A nanobody against a Rothia nasimurium RelE/ParE family toxin

The binder covered a surface near the target's N-terminus, where an exposed strand edge ran beside a helical face. That face had a hydrophobic middle, with basic side chains toward one end and acidic ones toward the other. The target was a RelE/ParE family toxin from a type II toxin-antitoxin system of Rothia nasimurium, possibly a single domain of it, and the binder was a 122-residue nanobody.

Target sequence: MSASSWSLIYDKDCIKALKKLDKPTRRRIMDALDWLASSPTPQAHCKALTGEFTGLWRYRIGNYRVILDLDQGELIIIALNAGHRSKIYR

Starting nanobody: QVQLQESGGGLVQAGGSLRLSCAASGTDKIIPLMGWYRQAPGKERELVAGILFDGDTKYADSVKGRFTISRDNAKNTVYLQMNSLKPEDTAVYYCAVPRTYMGLGVADIRYWGQGTQVTVSS

Computed backbone of the complex, before any changes:
């Protein structure tokens, strides 16, 4: 089995954010997250967050950012939130 | 771990209808893509229909116009309404969750349900 591939699931807040975007933008973000999940080391493509967000990661997709929890024990990427760079985090 | 539980299978005459349900448990997160697959005796498991959390769907050509997939995101539950059933629809139907949103191939599936038998008599 290809056990090194990650699974991708979404928090309800991320789903809400994605549903507010136009469909092409939503698909672009989801395609990028699928690509990330196919990487053996998703961390290498993300920025580790600090401070009150320590333990979480940020993934850049054009002008959008997705906040991630990377569960290495289960090989699961949890997409916690998404938004335009000017809204989600500076 | 995600567990999948199918229900609604049975025996039906050609031209009849059945509605399958599948509930996913073991997570409070939204599963982006859920699907129905089927396996007839002596054949390989094949995609019947898939549905994304935003309502986009995909169907096998053999079921288009007769089957409708739907879902309830809050319950992580997917449904398959099967109308105008034919004997060739006879199979074990499986609920499935792929690893990601784009992968609907059998090899892309991470979790399978136990399956529910659908038998369509002539």
């Amino acid at each position: 089995m290809s056990a090194s591939s990650w699974s991708l699931i979404y928090d309800k807040d991320c789903i809400k954010a994605l549903k507010k975007l136009d469909k092409p933008t939503r698909r672009r973000i989801m395609d990028a997250l699928d690509w990330l999940a196919s990487s053996p080391t998703p961390q290498a493509h993300c920025k580790a967050l600090t401070g009150e967000f320590t333990g979480l990661w940020r993934y850049r997709i054009g002008n959008y950012r997705v906040i991630l929890d990377l569960d290495q024990g289960e090989l699961i990427i949890i997409a916690l939130n998404a938004g335009h760079r000017s809204k989600i985090y500076r | 771990q995600v567990q999948l539980q199918e229900s609604g299978g049975g025996l039906v005459q050609a031209g009849g209808s059945l509605r399958l349900s599948c509930a996913a448990s073991g997570t409070d997160k939204i599963i982006p893509l859920m699907g129905w697959y089927r396996q007839a005796p002596g054949k390989e498991r094949e995609l019947v229909a898939g549905i994304l959390f935003d309502g986009d769907t995909k169907y096998a050509d053999s079921v288009k116009g007769r089957f409708t997939i739907s879902r309830d995101n809050a319950k992580n539950t997917v449904y398959l309404q099967m109308n105008s059933l034919k004997p060739e629809d006879t199979a074990v139907y499986y609920c499935a969750v792929p690893r990601t949103y784009m992968g609907l191939g059998v090899a892309d599936i991470r979790y399978w349900g136990q399956g529910t038998q659908v038998t369509v008599s002539s």

Residues were numbered sequentially along each chain, without an antibody numbering scheme. Every structure and outcome described here came from computational prediction and scoring of the interface, and none was measured.

In the starting model, the binder's CDR1 lay along target I9, Y10 and D11. CDR2 met the hydrophobic patch around target I15 and M30 and the basic residues K23, R26 and R27. CDR3 stretched from target S7 and L8 to the acidic D31 and D34. Each step was compared with the parent sequence, meaning the best design up to that point.

Step 1. The mutation M102→K changed a binder CDR3 methionine that rested against target D34 and made a backbone hydrogen bond to it. Predicted binding was improved, and the mutation was carried forward. The lysine formed a salt bridge with target D31. A long, positively charged side chain probably suited this acidic stretch of helix better than a nonpolar one did.

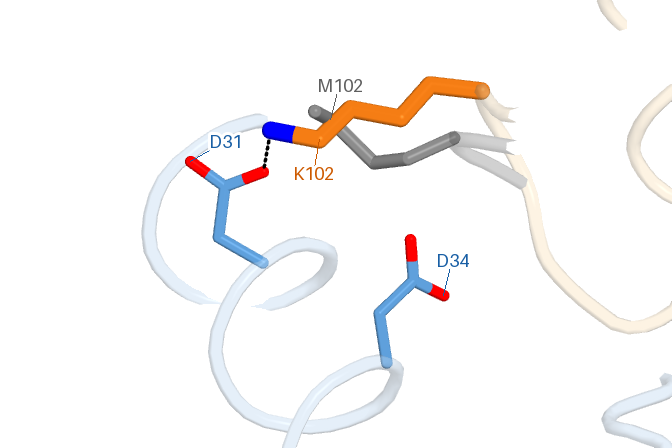
M102→K near target D31 and D34, with the old side chain in gray, the new one in orange and target residues in blue. In every panel, a dashed line is a polar contact in that particular model; a bond that most other predictions lack is treated as absent in the text.

Step 2. In binder CDR2, F53→H replaced a phenylalanine that lay among target I15, K19, R26 and M30. The variant scored far below the parent sequence and was dropped. No reliable binding pose emerged, so there were no new contacts to read. Histidine is aromatic but smaller and more polar, and it was probably a poor partner for a patch made of hydrophobic side chains and the aliphatic stems of lysine and arginine.

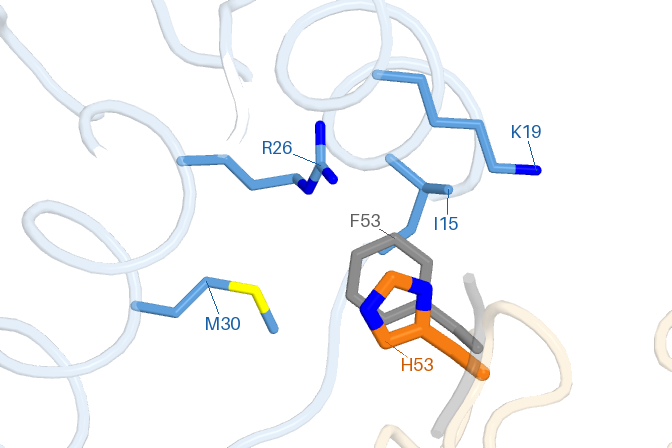
F53→H with target I15, K19, R26 and M30.

Step 3. Y111→E altered a binder CDR3 tyrosine that only grazed target S7. Predicted binding was essentially unchanged, and the tyrosine was kept. The glutamate made no lasting contact with the target. The position seemed too peripheral for even a switch from an aromatic ring to a negative charge to matter much.

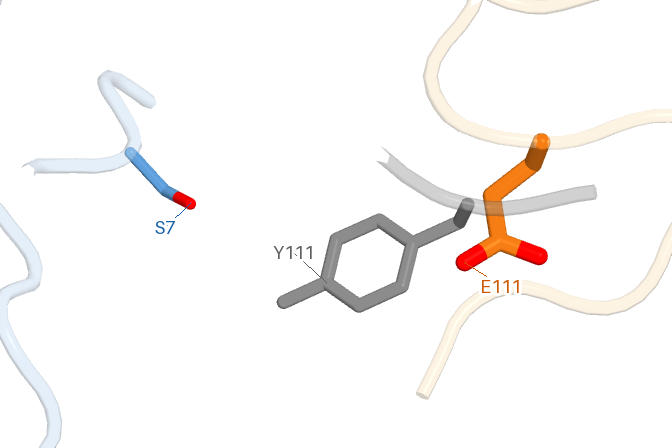
Y111→E near target S7.

Step 4. R99→I and T100→S were made together in binder CDR3, where R99 shared a backbone hydrogen bond with target L8 and T100 leaned on target D34. The pair was computed to be unfavorable and was not kept. The isoleucine had no persistent target contact, and the serine only brushed D34. Isoleucine can make the same backbone bonds as arginine, so the lost link to L8 suggested that the loop sat differently. The two mutations' effects could not be separated.

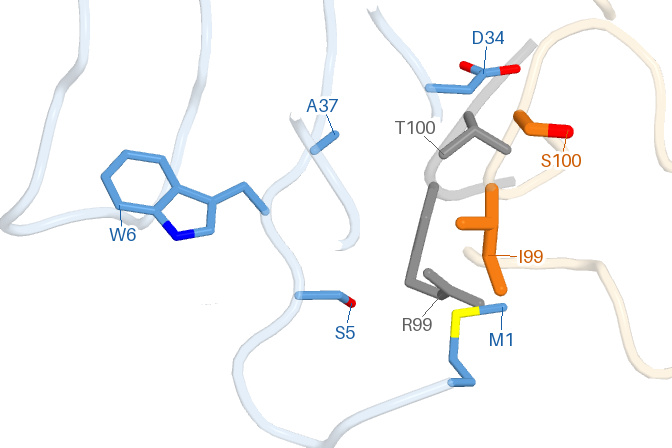
R99→I and T100→S with target residues including S5, W6, D34 and A37.

Step 5. P32→L replaced the binder CDR1 proline that sat against target Y10. This was predicted to impair binding, so the proline stayed. The leucine still touched Y10 and also reached target M30, but binder I30 lost its backbone hydrogen bond with Y10, and binder K29 lost its packing against target D11 and I78. Proline restricts the backbone and may have held CDR1 in register with the target strand. An extra hydrophobic contact apparently did not make up for disturbing that arrangement.

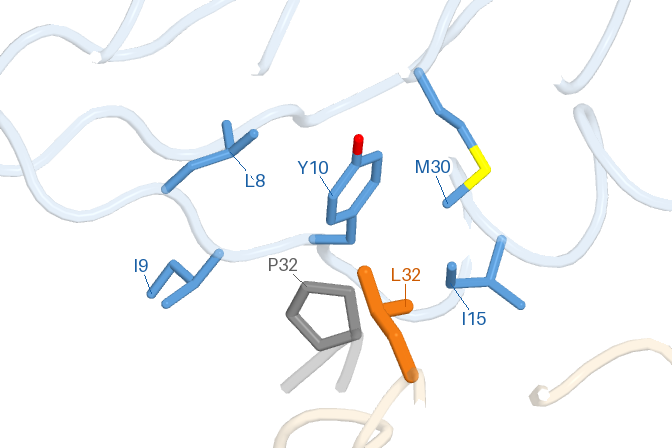
P32→L with target L8, I9, Y10, I15 and M30.

Step 6. This step combined F53→E in CDR2 with Y101→K in CDR3. Binder F53 covered the patch around target I15 and M30, while binder Y101 lay along target R27, M30, D31 and D34, hydrogen bonding to both aspartates. Predicted binding was greatly reduced, and both mutations were discarded. The complex could not be modelled with confidence. Each new charge had opposite charges nearby, but the binder had given up two aromatic rings around M30, and the glutamate faced a largely nonpolar site. How much each mutation contributed remained unknown.

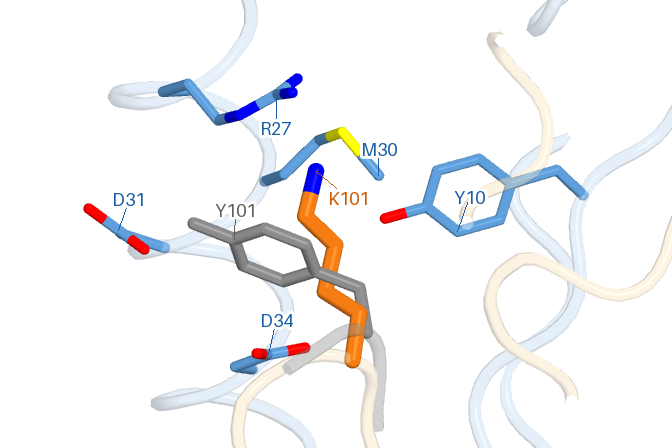
Y101→K, with the variant laid onto the earlier design's pose, beside target Y10, R27, M30, D31 and D34.

Step 7. F53→N put asparagine in place of the binder ring that contacted target I15, K19, R26 and M30. It was computed to be strongly unfavorable, and the parent sequence stood. The prediction again failed to settle on a trustworthy pose. As with histidine, the likely explanation was that a smaller, polar side chain could not cover the hydrophobic patch.

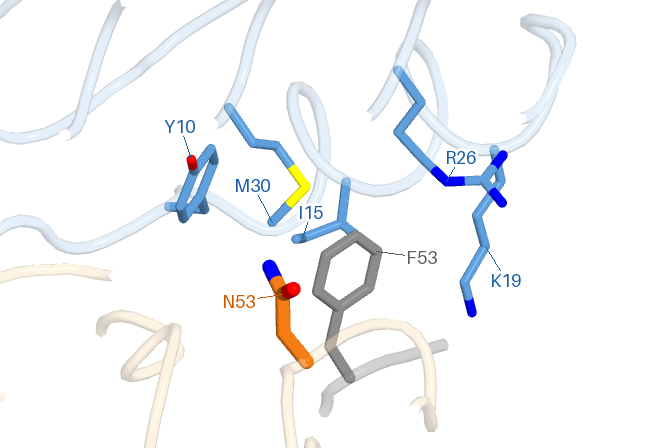
F53→N with target Y10, I15, K19, R26 and M30.

Step 8. T100→N changed the binder CDR3 threonine next to target D34, this time on its own. The variant scored below the parent sequence and was set aside. Asparagine still lay against D34, so the contacts did not explain the result. Threonine's branched shape might have helped to set the loop, since both this asparagine and the earlier serine lacked it.

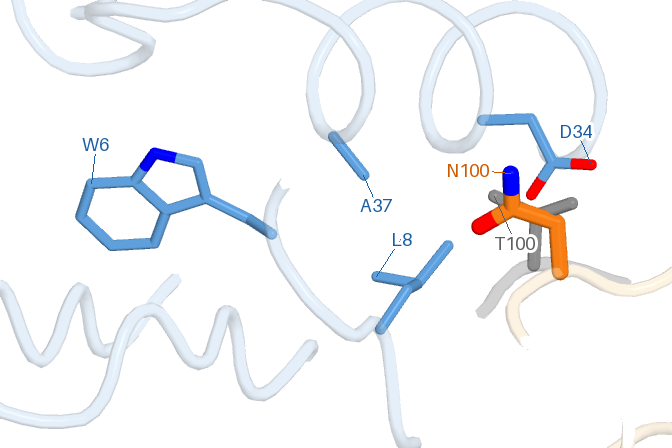
T100→N with target W6, L8, D34 and A37.

Step 9. In binder CDR1, I31→F replaced an isoleucine that made only glancing contact with target I9. Predicted binding was greatly improved, and the variant became the parent sequence. The phenylalanine settled against I9, and binder T27 now reached that residue too. Further away, binder D54 gained packing against target R26, and binder R99 gained a hydrogen bond to the backbone of target W6. The larger ring probably filled space over a hydrophobic strand residue and helped the neighboring loops to seat.

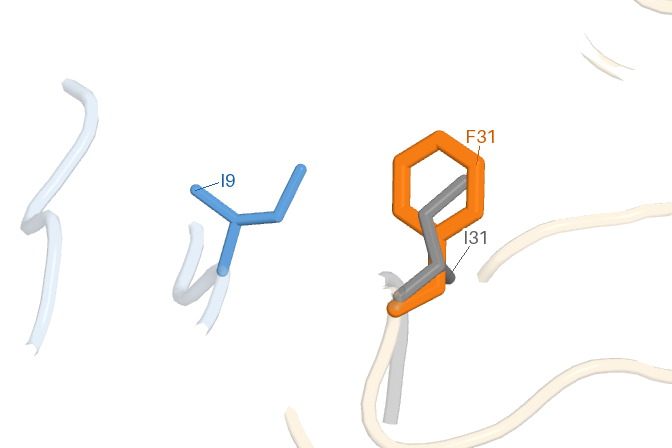
I31→F beside target I9.

Step 10. F53→M was paired with K58→N, both in binder CDR2. F53 now touched target I15, L18, K19, R26 and M30, whereas K58 had no regular contact with the target. The combination was predicted to impair binding and was not adopted. Methionine kept I15 and M30 and reached target Y10, but left L18, K19 and R26, while N58 stayed clear of the target. Binder P32 picked up target L8, but the links from binder T27 to I9, R99 to W6 and T100 to L8 disappeared. Thinner coverage of the patch was a plausible cause, though this step alone could not assign it.

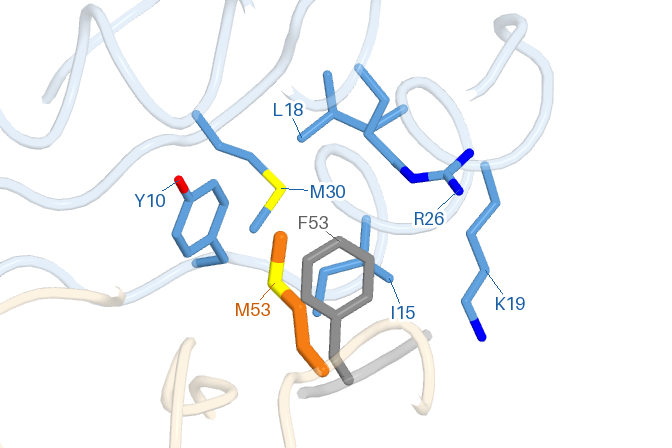
F53→M with target Y10, I15, L18, K19, R26 and M30.

Step 11. I30→V in CDR1 came with D54→S in CDR2. Binder I30 made a backbone hydrogen bond with target Y10 and rested on K12 and I15, and binder D54 formed salt bridges with target R26 and R27. The variant scored far below the parent sequence, and neither mutation was retained. It yielded no dependable pose. Valine shortened a hydrophobic side chain and serine removed the charge facing the arginines, so either or both could have been responsible.

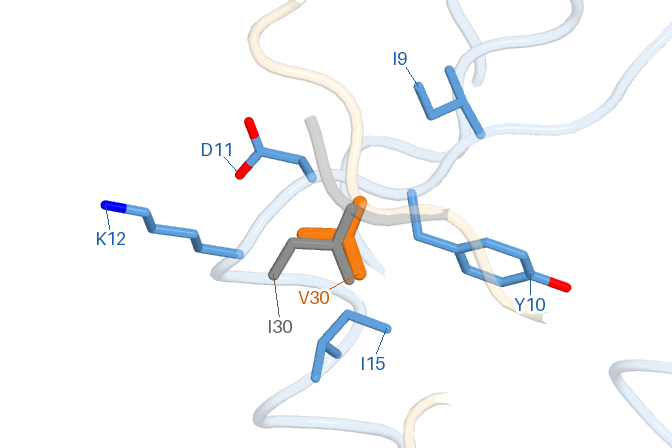
I30→V, with the variant laid onto the earlier design's pose, beside target I9, Y10, D11, K12 and I15.

Step 12. L33→Y changed a binder CDR1 residue with no consistent target contact, and F53→M again replaced the binder ring on the patch around target I15, L18 and M30. Predicted binding was reduced, and the pair was dropped. Y33 did not engage the target, and methionine touched target Y10, I15 and M30. The contacts gained and lost elsewhere matched those of step 10, which pointed toward the mutation the two steps shared.

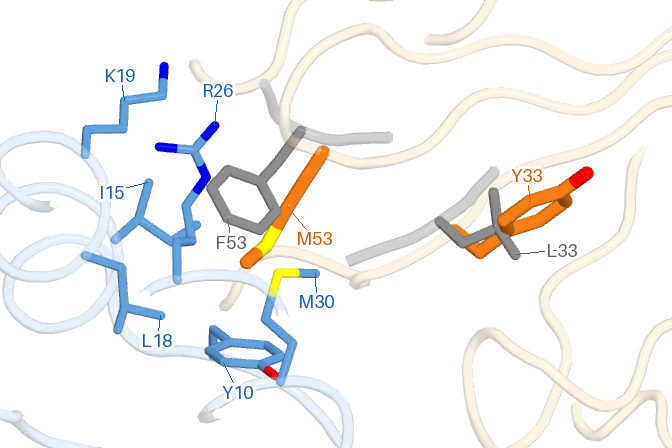
F53→M and L33→Y with target Y10, I15, L18, K19, R26 and M30.

Step 13. F53→M was then made alone, removing the binder phenylalanine from target I15, L18, K19, R26 and M30. It was computed to be unfavorable, so F53 remained. Methionine again shifted toward target Y10 and away from L18, K19 and R26. Binder T27 lost target I9, T100 lost L8, and R110 lost its salt bridge with E74. This mutation was therefore enough by itself to lower the score. A flexible hydrophobic chain seemed to preserve the pose where polar residues had not, yet to cover the patch less well than a broad ring.

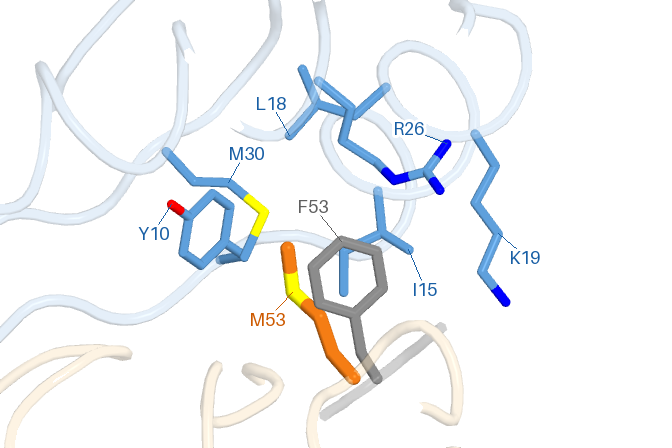
F53→M alone, with target Y10, I15, L18, K19, R26 and M30.

Step 14. L33→Y and K58→N were combined, at two binder positions that lacked stable contact with the target. The variant scored above the parent sequence, and both mutations were carried forward. Neither new residue engaged the target. Binder R99 even lost its hydrogen bond to target W6, and T100 lost its contact with L8 and its hydrogen bond to D34, so the contacts did not account for the gain. An indirect effect on loop shape was possible, but neither mutation could be credited individually.

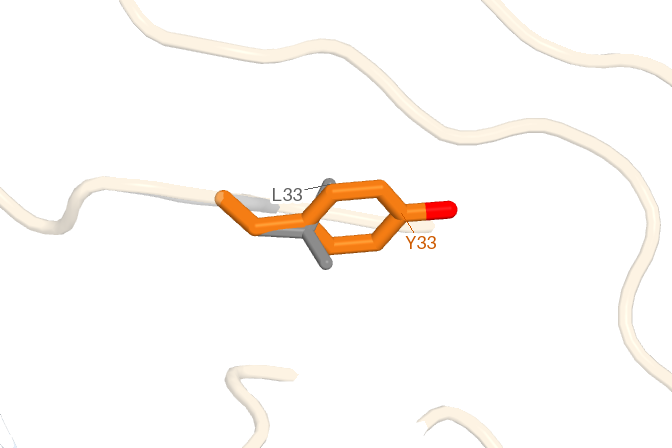
L33→Y, with no target residue close enough to be drawn.

Step 15. D54→Q replaced the binder CDR2 aspartate that lay against target R26 and formed salt bridges with R26 and R27. This was predicted to impair binding severely, and the aspartate was kept. The pose shifted, and the glutamine ended up against the target's own F53, hydrogen bonding to target N81 and the backbone of I88. Binder I30 lost target K12, Y101 lost R27, and K102 lost its backbone bond to D34. Together with the serine variant in step 11, this suggested that a negative charge here helped to locate the binder.

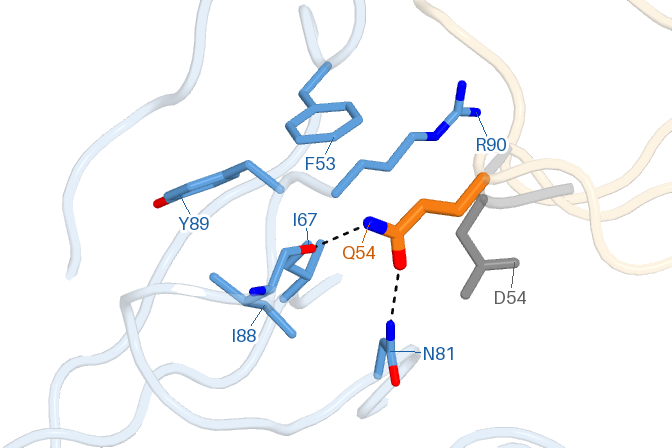
D54→Q, with the old binder laid onto the new pose, near target F53, N81, I88 and their neighbors.

Step 16. K102→H changed the binder CDR3 lysine that had a salt bridge with target D31 and a backbone hydrogen bond to D34. Predicted binding was about the same, and the lysine stayed. Histidine gave up the salt bridge but kept the backbone bond, lay against D34 and made a further hydrogen bond to it. Binder P32, L52 and F53 gained contacts with target L8, M30 and Y10 respectively, while Y101 lost packing against R27 and D31. These exchanges appeared to balance, suggesting that either aspartate could serve as the partner for a side chain able to donate hydrogen bonds.

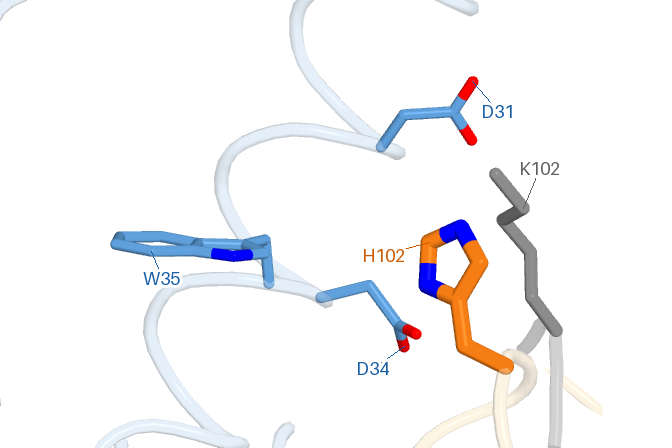
K102→H with target D31, D34 and W35.

Step 17. R110→F replaced a binder CDR3 arginine that rested on target S7, hydrogen bonded to S7 and the backbone of E74, and formed a salt bridge with E74. The variant scored below the parent sequence and was not kept. Phenylalanine touched target S7 and I76 but made none of the polar interactions. The new hydrophobic contact probably could not compensate for them at this polar edge of the site.

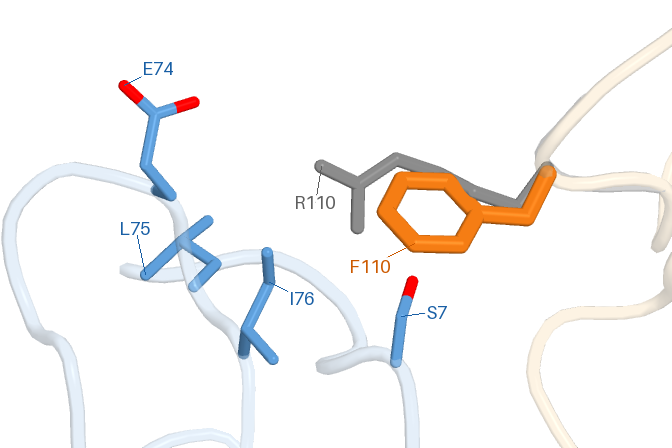
R110→F with target S7, E74, L75 and I76.

The best design overall came from step 14 and carried I31→F, L33→Y, K58→N and M102→K. It scored far above the starting nanobody, and its interface was predicted with confidence.

Final nanobody: QVQLQESGGGLVQAGGSLRLSCAASGTDKIFPYMGWYRQAPGKERELVAGILFDGDTNYADSVKGRFTISRDNAKNTVYLQMNSLKPEDTAVYYCAVPRTYKGLGVADIRYWGQGTQVTVSS

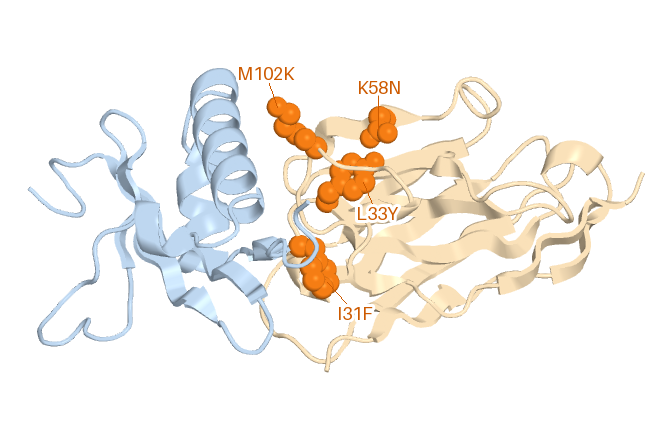
The final complex, with the target in pale blue, the binder in pale orange and the side chains that differ from the start as orange spheres.

On the hydrophobic parts of this target, the predictions favored large nonpolar rings: binder F53 on the patch formed by target I15, L18, M30 and the stems of K19 and R26, and binder F31 over target I9. Around them, they favored complementary charge, with binder D54 facing target R26 and R27, R110 facing S7 and E74, and lysine or histidine at binder 102 facing D31 or D34. Binder K29 and D56 also formed modelled salt bridges, to target D11 and to K23 and R27, but were never varied.

The favored designs kept backbone pairing from binder I30 to target Y10 and from R99 to L8, along with P32, T100 and the Y101 ring along the helix, although I30, R99 and Y101 were changed only alongside other mutations. Binder Y33 and N58 were favored as a pair without an evident contact, and position 111 tolerated glutamate. The predictions argued most strongly against a polar residue at binder 53 or a neutral one at 54, and less strongly against methionine at 53, leucine at 32, asparagine at 100 and phenylalanine at 110.